The target was a Barstar (barnase inhibitor) domain-containing protein from an Elusimicrobiota bacterium.

Target sequence: MIFIMNDNFLATPLPPDIADMTVFEAAAISASARRAGFAVFELDGAGMKAKPALMEHIARSLAFPGDFGENWDALIDYLGDMANFHKNNKILILIGAAAEIAGSDPALYSELRNVCGLACNNAREWSKGAVILKFIFIS

Starting minibinder sequence: NSLDLSSLSGAESYLVRKLAFRVIVLTIERFEDILEKAEKEGKTDRELVEEIIEKIVKEEPEYAEVIEKYKEKLVEVGLEALKELYKRNGIKPN

Here is the predicted structure of the unmutated complex.
């Protein structure tokens, strides 16, 4: 008997855009996402404990174009445009070891979450609901 | 604690975290096959997780040295994932 994961989170471009999960839960939904045709990306919160490191890690890991300005406004725009960069309308981004970000710099962590939410809203609006962009913070 | 990846440190910690997550994902994806093999072949949970790790090595041979260096940690991670799968599906460990 297969563990049944509730994946309503992945099934709609509408909120909630962000979820907090254990490692096991995130792995299970990652498996479901791949079966459903999502491009799945993995970030490492241990490399995201200060703003410059965070910007560099995200840009490299998500293969942003080389004109990325490495500021919050640019990050919102580039994350919102992930479907275009990767030619896939279903994007799941996993942030591993998220507690290391929150423990190191709570304000940075709060800003990152806000940026992720704004990016999801933009992706949804720009595509008239055709793009699903979701973030999972793994603890 | 074997599912707690924060205990890894050093320059290789990022790669080991990614590999550990891959072990968990693959264990979940192959759970039905694992149950069938355990019944038909009488393999232990450890043997079954080791097969998952071997599959990763075949797919990504450039990581073979890192996988071998951290094999016991990766095995622990896979065993905890399998234990969680058994618990959630009401199945006794093998």
């Amino acid at each position: 008997m297969i563990f049944i994961m509730n994946d309503n989170f992945l099934a709609t471009p509408l909120p909630p855009d962000i979820a907090d999960m254990t490692v096991f839960e995130a792995a299970a939904i990652s498996a479901s996402a791949r079966r459903a045709g999502f491009a799945v990306f993995e970030l490492d919160g241990a490399g995201m404990k200060a703003k410059p490191a965070l910007m560099e890690h995200i840009a490299r890991s998500l293969a942003f174009p080389g004109d990325f300005g490495e500021n919050w406004d640019a990050l919102i725009d580039y994350l919102g445009d992930m479907a275009n960069f990767h030619k896939n309308n279903k994007i799941l981004i996993l942030i591993g070891a998220a507690a290391e970000i929150a423990g190191s710099d709570p304000a940075l962590y709060s800003e990152l979450r806000n940026v992720c939410g704004l990016a999801c809203n933009n992706a949804r609006e720009w595509s008239k609901g055709a793009v699903i962009l979701k973030f999972i913070f793994i603890s | 604690n074997s599912l707690d990846l924060s205990s890894l440190s050093g320059a290789e910690s990022y790669l080991v975290r990614k590999l550990a997550f891959r072990v968990i994902v693959l264990t979940i994806e192959r759970f039905e096959d694992i149950l069938e093999k355990a019944e038909k072949e009488g393999k232990t949970d450890r043997e079954l997780v080791e097969e998952i790790i071997e599959k990763i090595v075949k797919e990504e041979p450039e990581y073979a040295e890192v996988i071998e260096k951290y094999k016991e940690k990766l095995v622990e991670v896979g065993l905890e994932a399998l234990k969680e799968l058994y618990k959630r599906n009401g199945i006794k460990p093998n």

All structures, and all gains and losses in binding, were computed rather than measured.

## Mutant 1

F21A+E29I+E84F+R88F was predicted to bind far worse than the starting design. In binder helix 1, F21 had rested against target V23, A26, A27, S30, E42, L94 and I138, a largely nonpolar patch that alanine would be too small to cover. That loss plausibly contributed, but the mutant could not be placed reliably on the target, and the other replacements also altered interface residues.

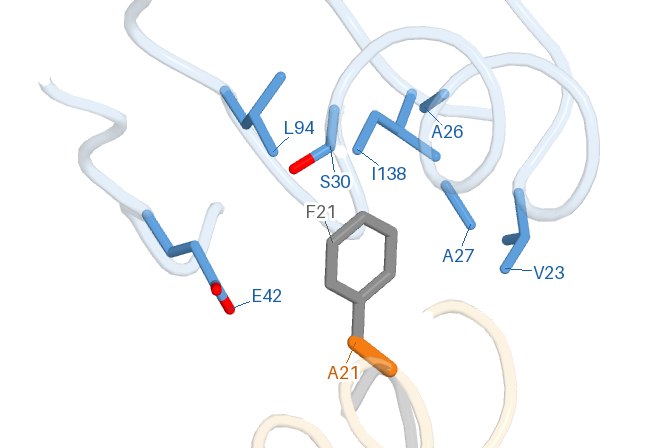
F21A is shown on the earlier design's pose, with the old side chain gray, the new one orange and target residues, including V23, A27, L94 and I138, blue. The close-ups each come from a single predicted structure, whose polar contacts are dashed; the text follows the consensus of the predictions, so the two can differ.

## Mutant 2

I24V+F31W+A81F+R88Y was predicted to destabilize the complex greatly. Binder I24 had contacted target A27, and binder R88 had lain against target F3 and F24. Binder F31 and A81 had only grazed the target, so larger aromatic groups there may have caused crowding, although no dependable binding geometry emerged to support this.

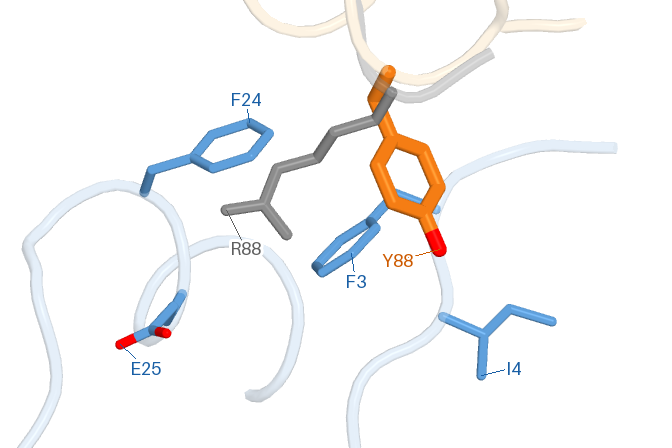
Binder R88Y is shown with target F3, I4, F24 and E25.

## Mutant 3

With K18R+A81I+L85A+R88N, predicted binding was much worse. The new binder I81 reached target F24, but A85 met target F3 instead of F24, and N88 kept only a marginal contact with F24. Binder I28 and F31 also gained contact with target F3. These additions apparently did not make up for shortening the helix 3 side chains that had covered the target F24 ring.

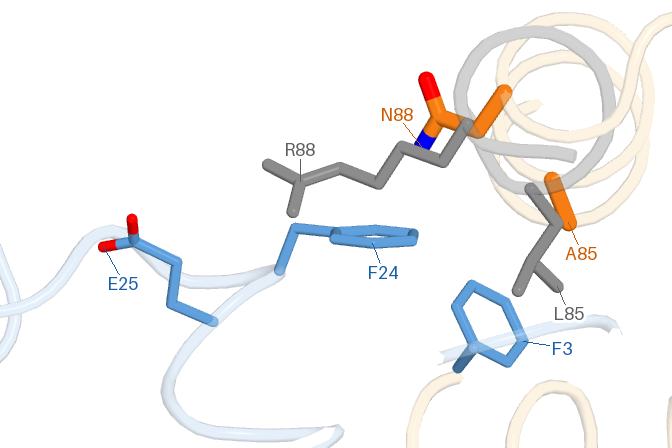
Binder L85A+R88N is shown with target F3, F24 and E25.

## Mutant 4

A large destabilization was predicted for V25I+E32Y+L85W+N89M. Binder V25 had sat against target A27 and A31, binder L85 against target F24, and binder N89 had hydrogen-bonded to the backbone of target F3. Methionine lacks the amide suited to that bond, and isoleucine and tryptophan may have been too bulky. Both explanations remained tentative because the mutant's placement was uncertain.

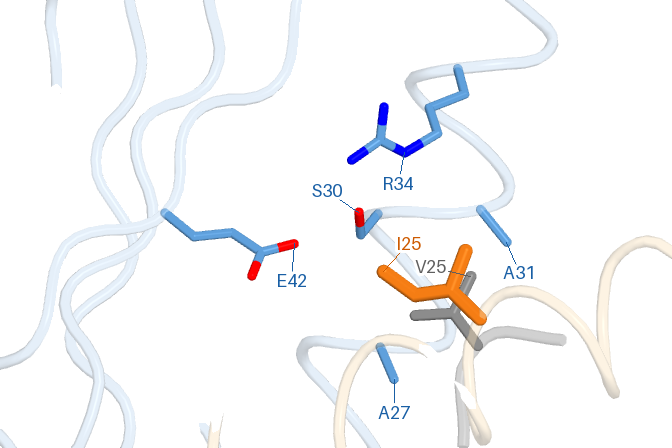
Binder V25I is shown with target A27, S30, A31, R34 and E42.

## Mutant 5

L3F+I28Y+E32P+R88P was predicted to bind far worse. Binder Y28 kept the contacts with target F24, A27 and A28 and added I2. However, binder P88 met target M1 and I2 in place of F3 and F24, binder L85 lost target F24, and binder positions 3 and 32 made no consistent contact. Proline cannot donate a backbone hydrogen bond, so it may have distorted helices 1 and 3.

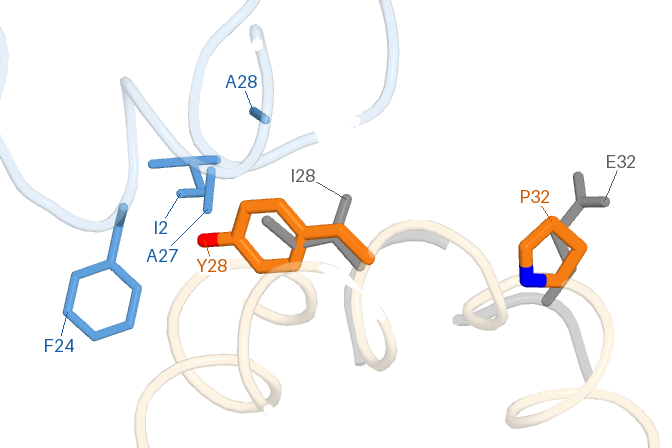
Binder I28Y+E32P is shown with target I2, F24, A27 and A28.

## Mutant 6

Y14N+I24L+E32Y+E84Y was predicted to destabilize the complex severely. Binder Y14 had lain against target D44 and H57, whereas the shorter N14 only skimmed D44 and A46. Binder L24 and Y84 retained target A27 and F24, respectively, but the unchanged binder R88 lost F24. Reduced packing at binder positions 14 and 88 was a possible cause.

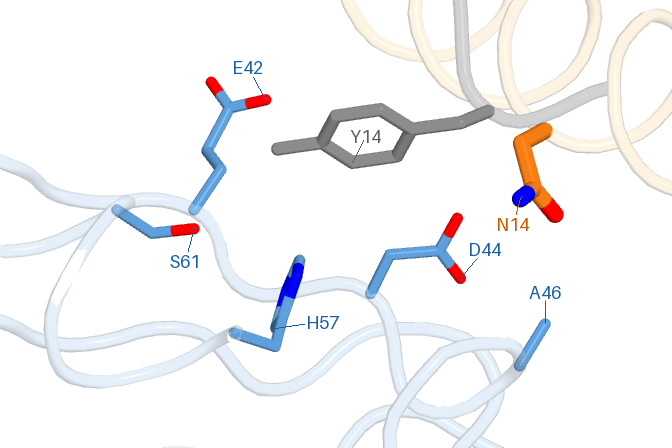
Binder Y14N is shown with target E42, D44, A46, H57 and S61.

## Mutant 7

R17L+F21E+E32Q+E84N was predicted to bind worse, and the binder sat differently on the target. Binder R17 had formed salt bridges with target D44 and E100; L17 instead met target V23, A26, A27 and I138, previously covered by binder F21. Binder E21 hydrogen-bonded to target S30 and paired with target R34, but lay near the like charge of target E42. Leucine may have partly substituted for the missing ring. The starting design remained the best design so far.

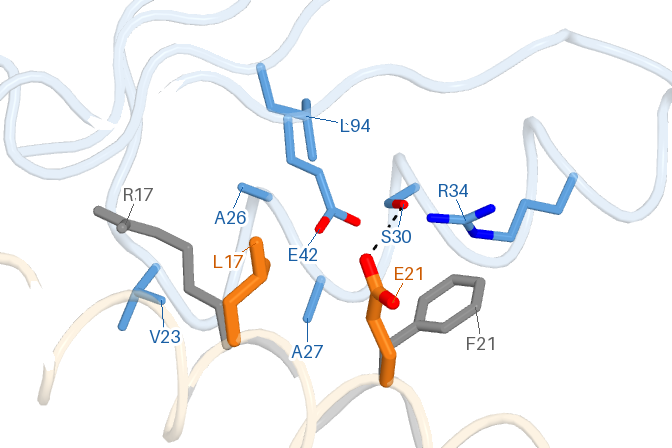
Binder R17L+F21E is shown with target V23, A27, S30, R34 and E42, with the old binder laid onto the new pose.

## Mutant 8

S2N+L3I+V16A+K87R was predicted to stabilize the complex and became the best design so far. Binder S2 had made no lasting contact, whereas N2 rested on target T22 and hydrogen-bonded to the backbone of target V23 and S139. Binder I3 packed against target V23 and F24, where leucine had only brushed V23, and binder L5 also gained V23.

Binder positions 16 and 87 had no consistent target contact before or after. Anchoring of the N-terminal loop through an amide and nonpolar packing was therefore the likeliest explanation, although no replacement was tested alone. All four were carried forward.

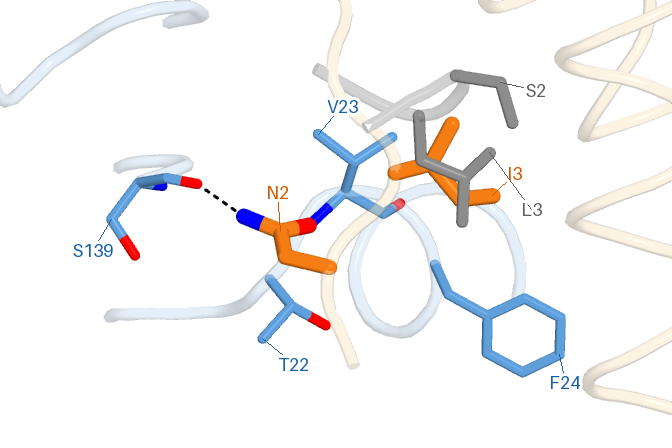
Binder S2N+L3I is shown with target T22, V23, F24 and S139, with the old binder laid onto the new pose.

## Mutant 9

Relative to mutant 8, Y14L+R17Q+E32Y+R88K was predicted to bind far worse. Binder L14 kept target D44 but lost H57 and a hydrogen bond to the target E42 backbone. The neutral binder Q17 could not maintain the salt bridge with target D44, and binder K88 held target F24 but not F3. Both arginines may have mattered, one for its charge and the other for its broad, flat end against aromatic rings.

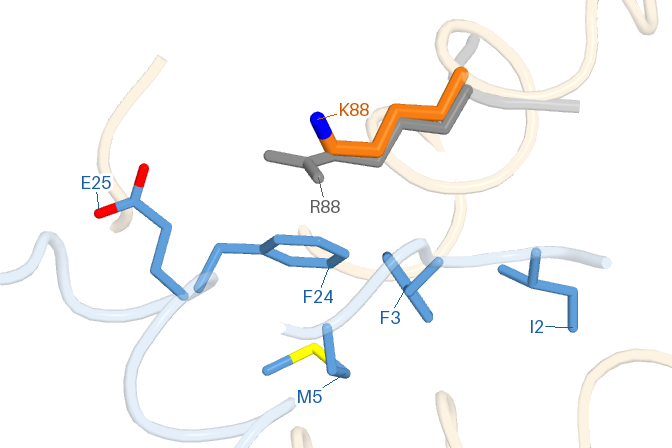
Binder R88K is shown with target I2, F3, M5, F24 and E25.

## Mutant 10

For Y14D+F21M+E84D+L85K, the prediction was a much less stable complex, with no trustworthy arrangement of the two chains. Judging from the earlier contacts, binder D14 would have brought a negative charge near target E42 and D44, and binder K85 a positive charge against the nonpolar target F24. Binder M21 also lacked the ring that had covered the patch around target A27.

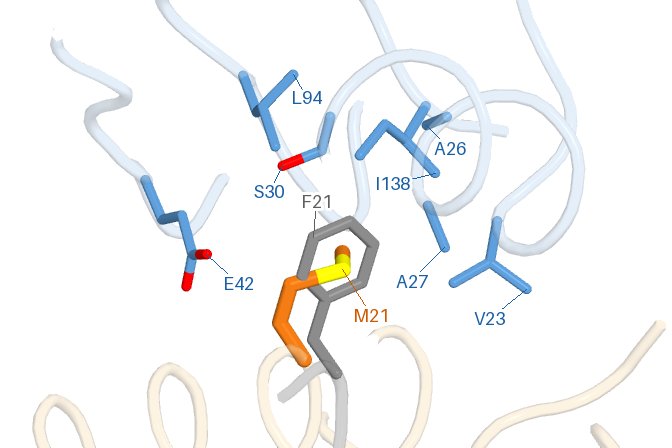
Binder F21M is shown with target V23, A26, A27, S30, E42, L94 and I138.

## Mutant 11

L5W+R17Y+R88M+N89W was predicted to bind much worse. Binder Y17 touched target G96 instead of pairing with D44, binder M88 lost target F3, and binder W89 met target M1 without the hydrogen bond to F3. Binder W5 stayed on target V23, but binder I3 and F21 both lost that residue, and I3 also lost target F24. The large tryptophan may have displaced its neighbours there.

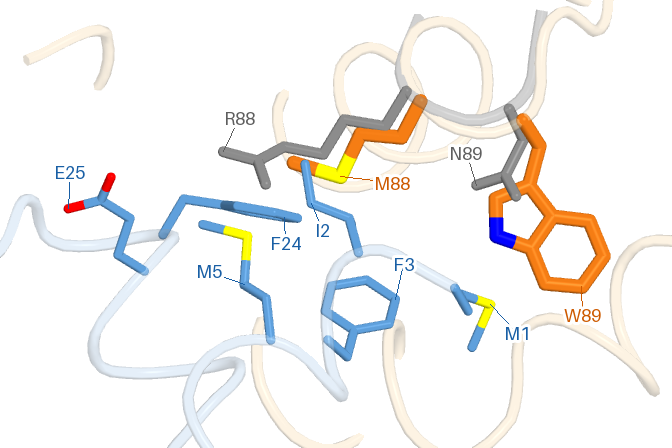
Binder R88M+N89W is shown with target M1, I2, F3 and F24.

## Mutant 12

I3V+R17I+I24V+V25I strongly destabilized the predicted complex and left its geometry unresolved. Binder I17 could not form the salt bridge to target D44. The other replacements each added or removed only one carbon, but they faced target V23, F24, A27 and A31, where a close fit may have depended on side-chain shape.

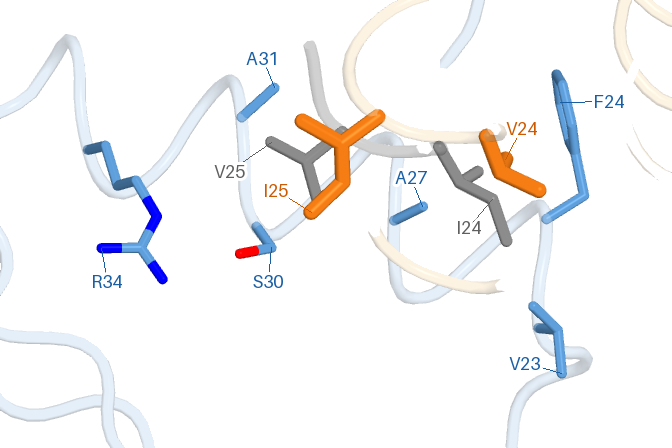
Binder I24V+V25I is shown with target V23, F24, A27 and A31.

## Mutant 13

Far worse binding was predicted for R17H+I28T+E29D+L85I, and no reliable bound structure was obtained. Binder I28 had covered target F24, A27 and A28, a surface probably less suited to the smaller, polar threonine. Binder R17 and E29 had formed salt bridges with target D44 and R34, respectively, which shorter side chains might not have reached. Mutant 8 remained the best design so far.

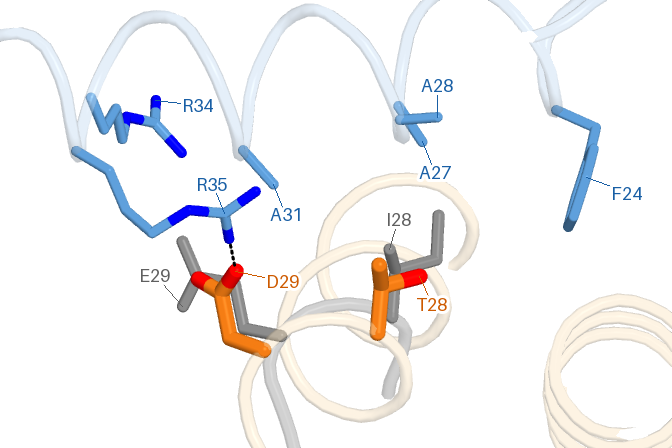
Binder I28T+E29D is shown with target F24, A27, A28, A31 and R34.

## Mutant 14

L8F+A11P+S13G+Y14I was predicted to bind better than mutant 8, and all four replacements were carried forward. Binder I14 stayed against target D44 but gave up target H57 and the hydrogen bond to the target E42 backbone. Binder F8, P11 and G13 made no persistent target contact, while binder I28 gained target I4.

These contacts did not clearly explain the improvement. The replacements may have reshaped the loop and the start of helix 1, but none could be credited individually.

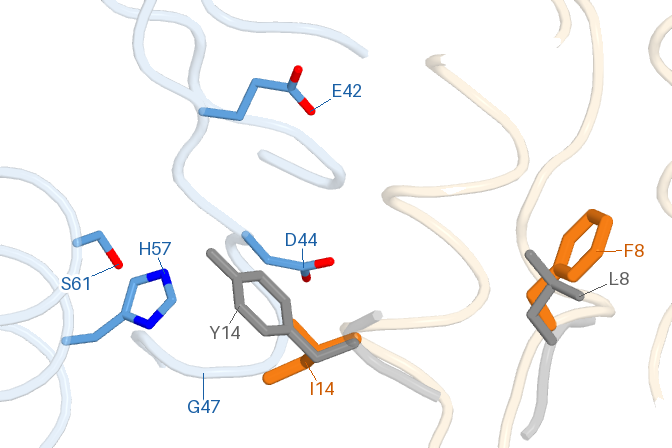
Binder L8F+Y14I is shown with target E42, D44, G47, H57 and S61.

## Mutant 15

Compared with mutant 14, I14F+F31A+L35F+E84M was predicted to destabilize the complex. Binder F14 reached target L43 and H57 as well as D44, and binder M84 retained target F24. However, binder A31 lost the packing against target I2, binder F35 made no stable contact, and binder I28 lost target I4. Losses along the target's nonpolar N-terminal segment may have outweighed the broader contact at position 14.

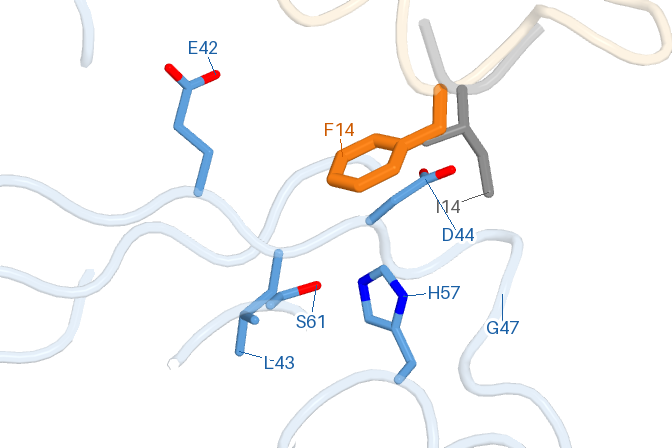
Binder I14F is shown with target E42, L43, D44 and H57.

## Mutant 16

N2T+L5N+I14V+E84L was predicted to bind far worse than the best design so far. Binder T2 lost target T22 and the hydrogen bonds to the backbone of target V23 and S139. Binder N5 hydrogen-bonded to target E100 instead of packing against V23, and binder I3 lost target F24, suggesting that the loop had lost its anchorage. Binder L84 kept target F24, but binder V14 scarcely reached target D44 and binder I28 lost target I4.

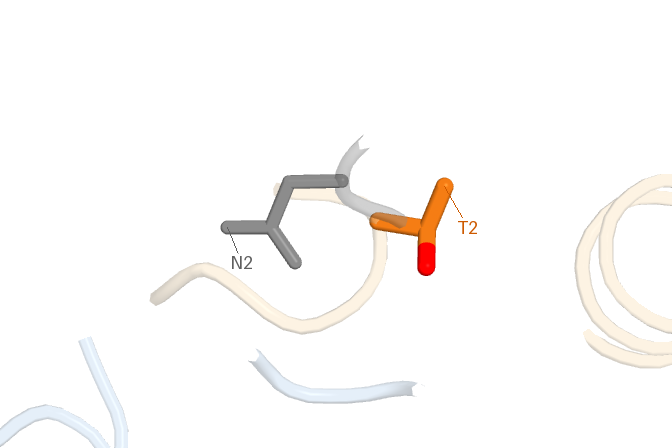
Binder N2T is shown with the old binder laid onto the new pose and no target residue near enough to draw.

## Final design and target preferences

Mutant 14 was the best design overall. It carried S2N+L3I+L8F+A11P+S13G+Y14I+V16A+K87R and was predicted to bind far better than the starting design, with a confidently modelled interface.

Final sequence: NNIDLSSFSGPEGILARKLAFRVIVLTIERFEDILEKAEKEGKTDRELVEEIIEKIVKEEPEYAEVIEKYKEKLVEVGLEALKELYRRNGIKPN

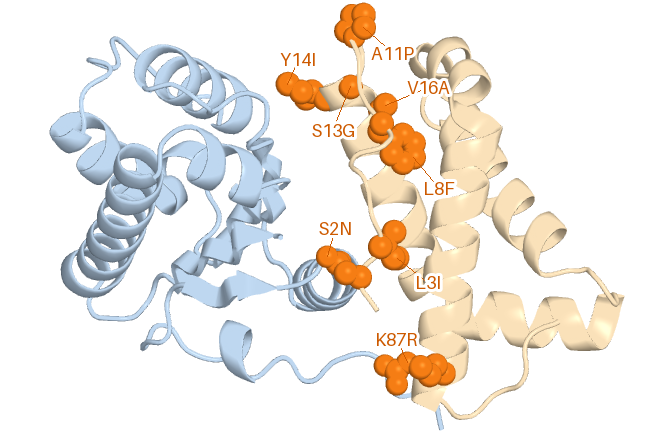
The final complex is shown with the target pale blue, the binder pale orange and the side chains that differ from the start as orange spheres.

Because replacements always came in groups, preferences at single positions were inferences. The predictions favored a nonpolar face on binder helix 1, with aromatic F21 on the patch around target V23, A27, L94 and I138, and branched I24, V25 and I28 around target A27. Complementary charges flanked this face, with binder R17 opposite target D44 and binder E29 opposite target R34. Binder position 14 accommodated isoleucine against target D44 and did not require a ring.

The predictions also favored covering target F24 with binder L85 and the long side chains of E84 and R88, and target I2 with binder F31. Asparagines at binder positions 2 and 89 supplied hydrogen bonds to the target backbone, while aliphatic binder I3 and L5 held the loop against target V23.

They disfavored designs that replaced binder F21, L85 or R88, removed the charge at position 17 or either anchoring amide, put prolines within the helices, or brought acidic groups near target E42 and D44. Adding large aromatic side chains at the interface did not rescue predicted binding when established contacts were lost.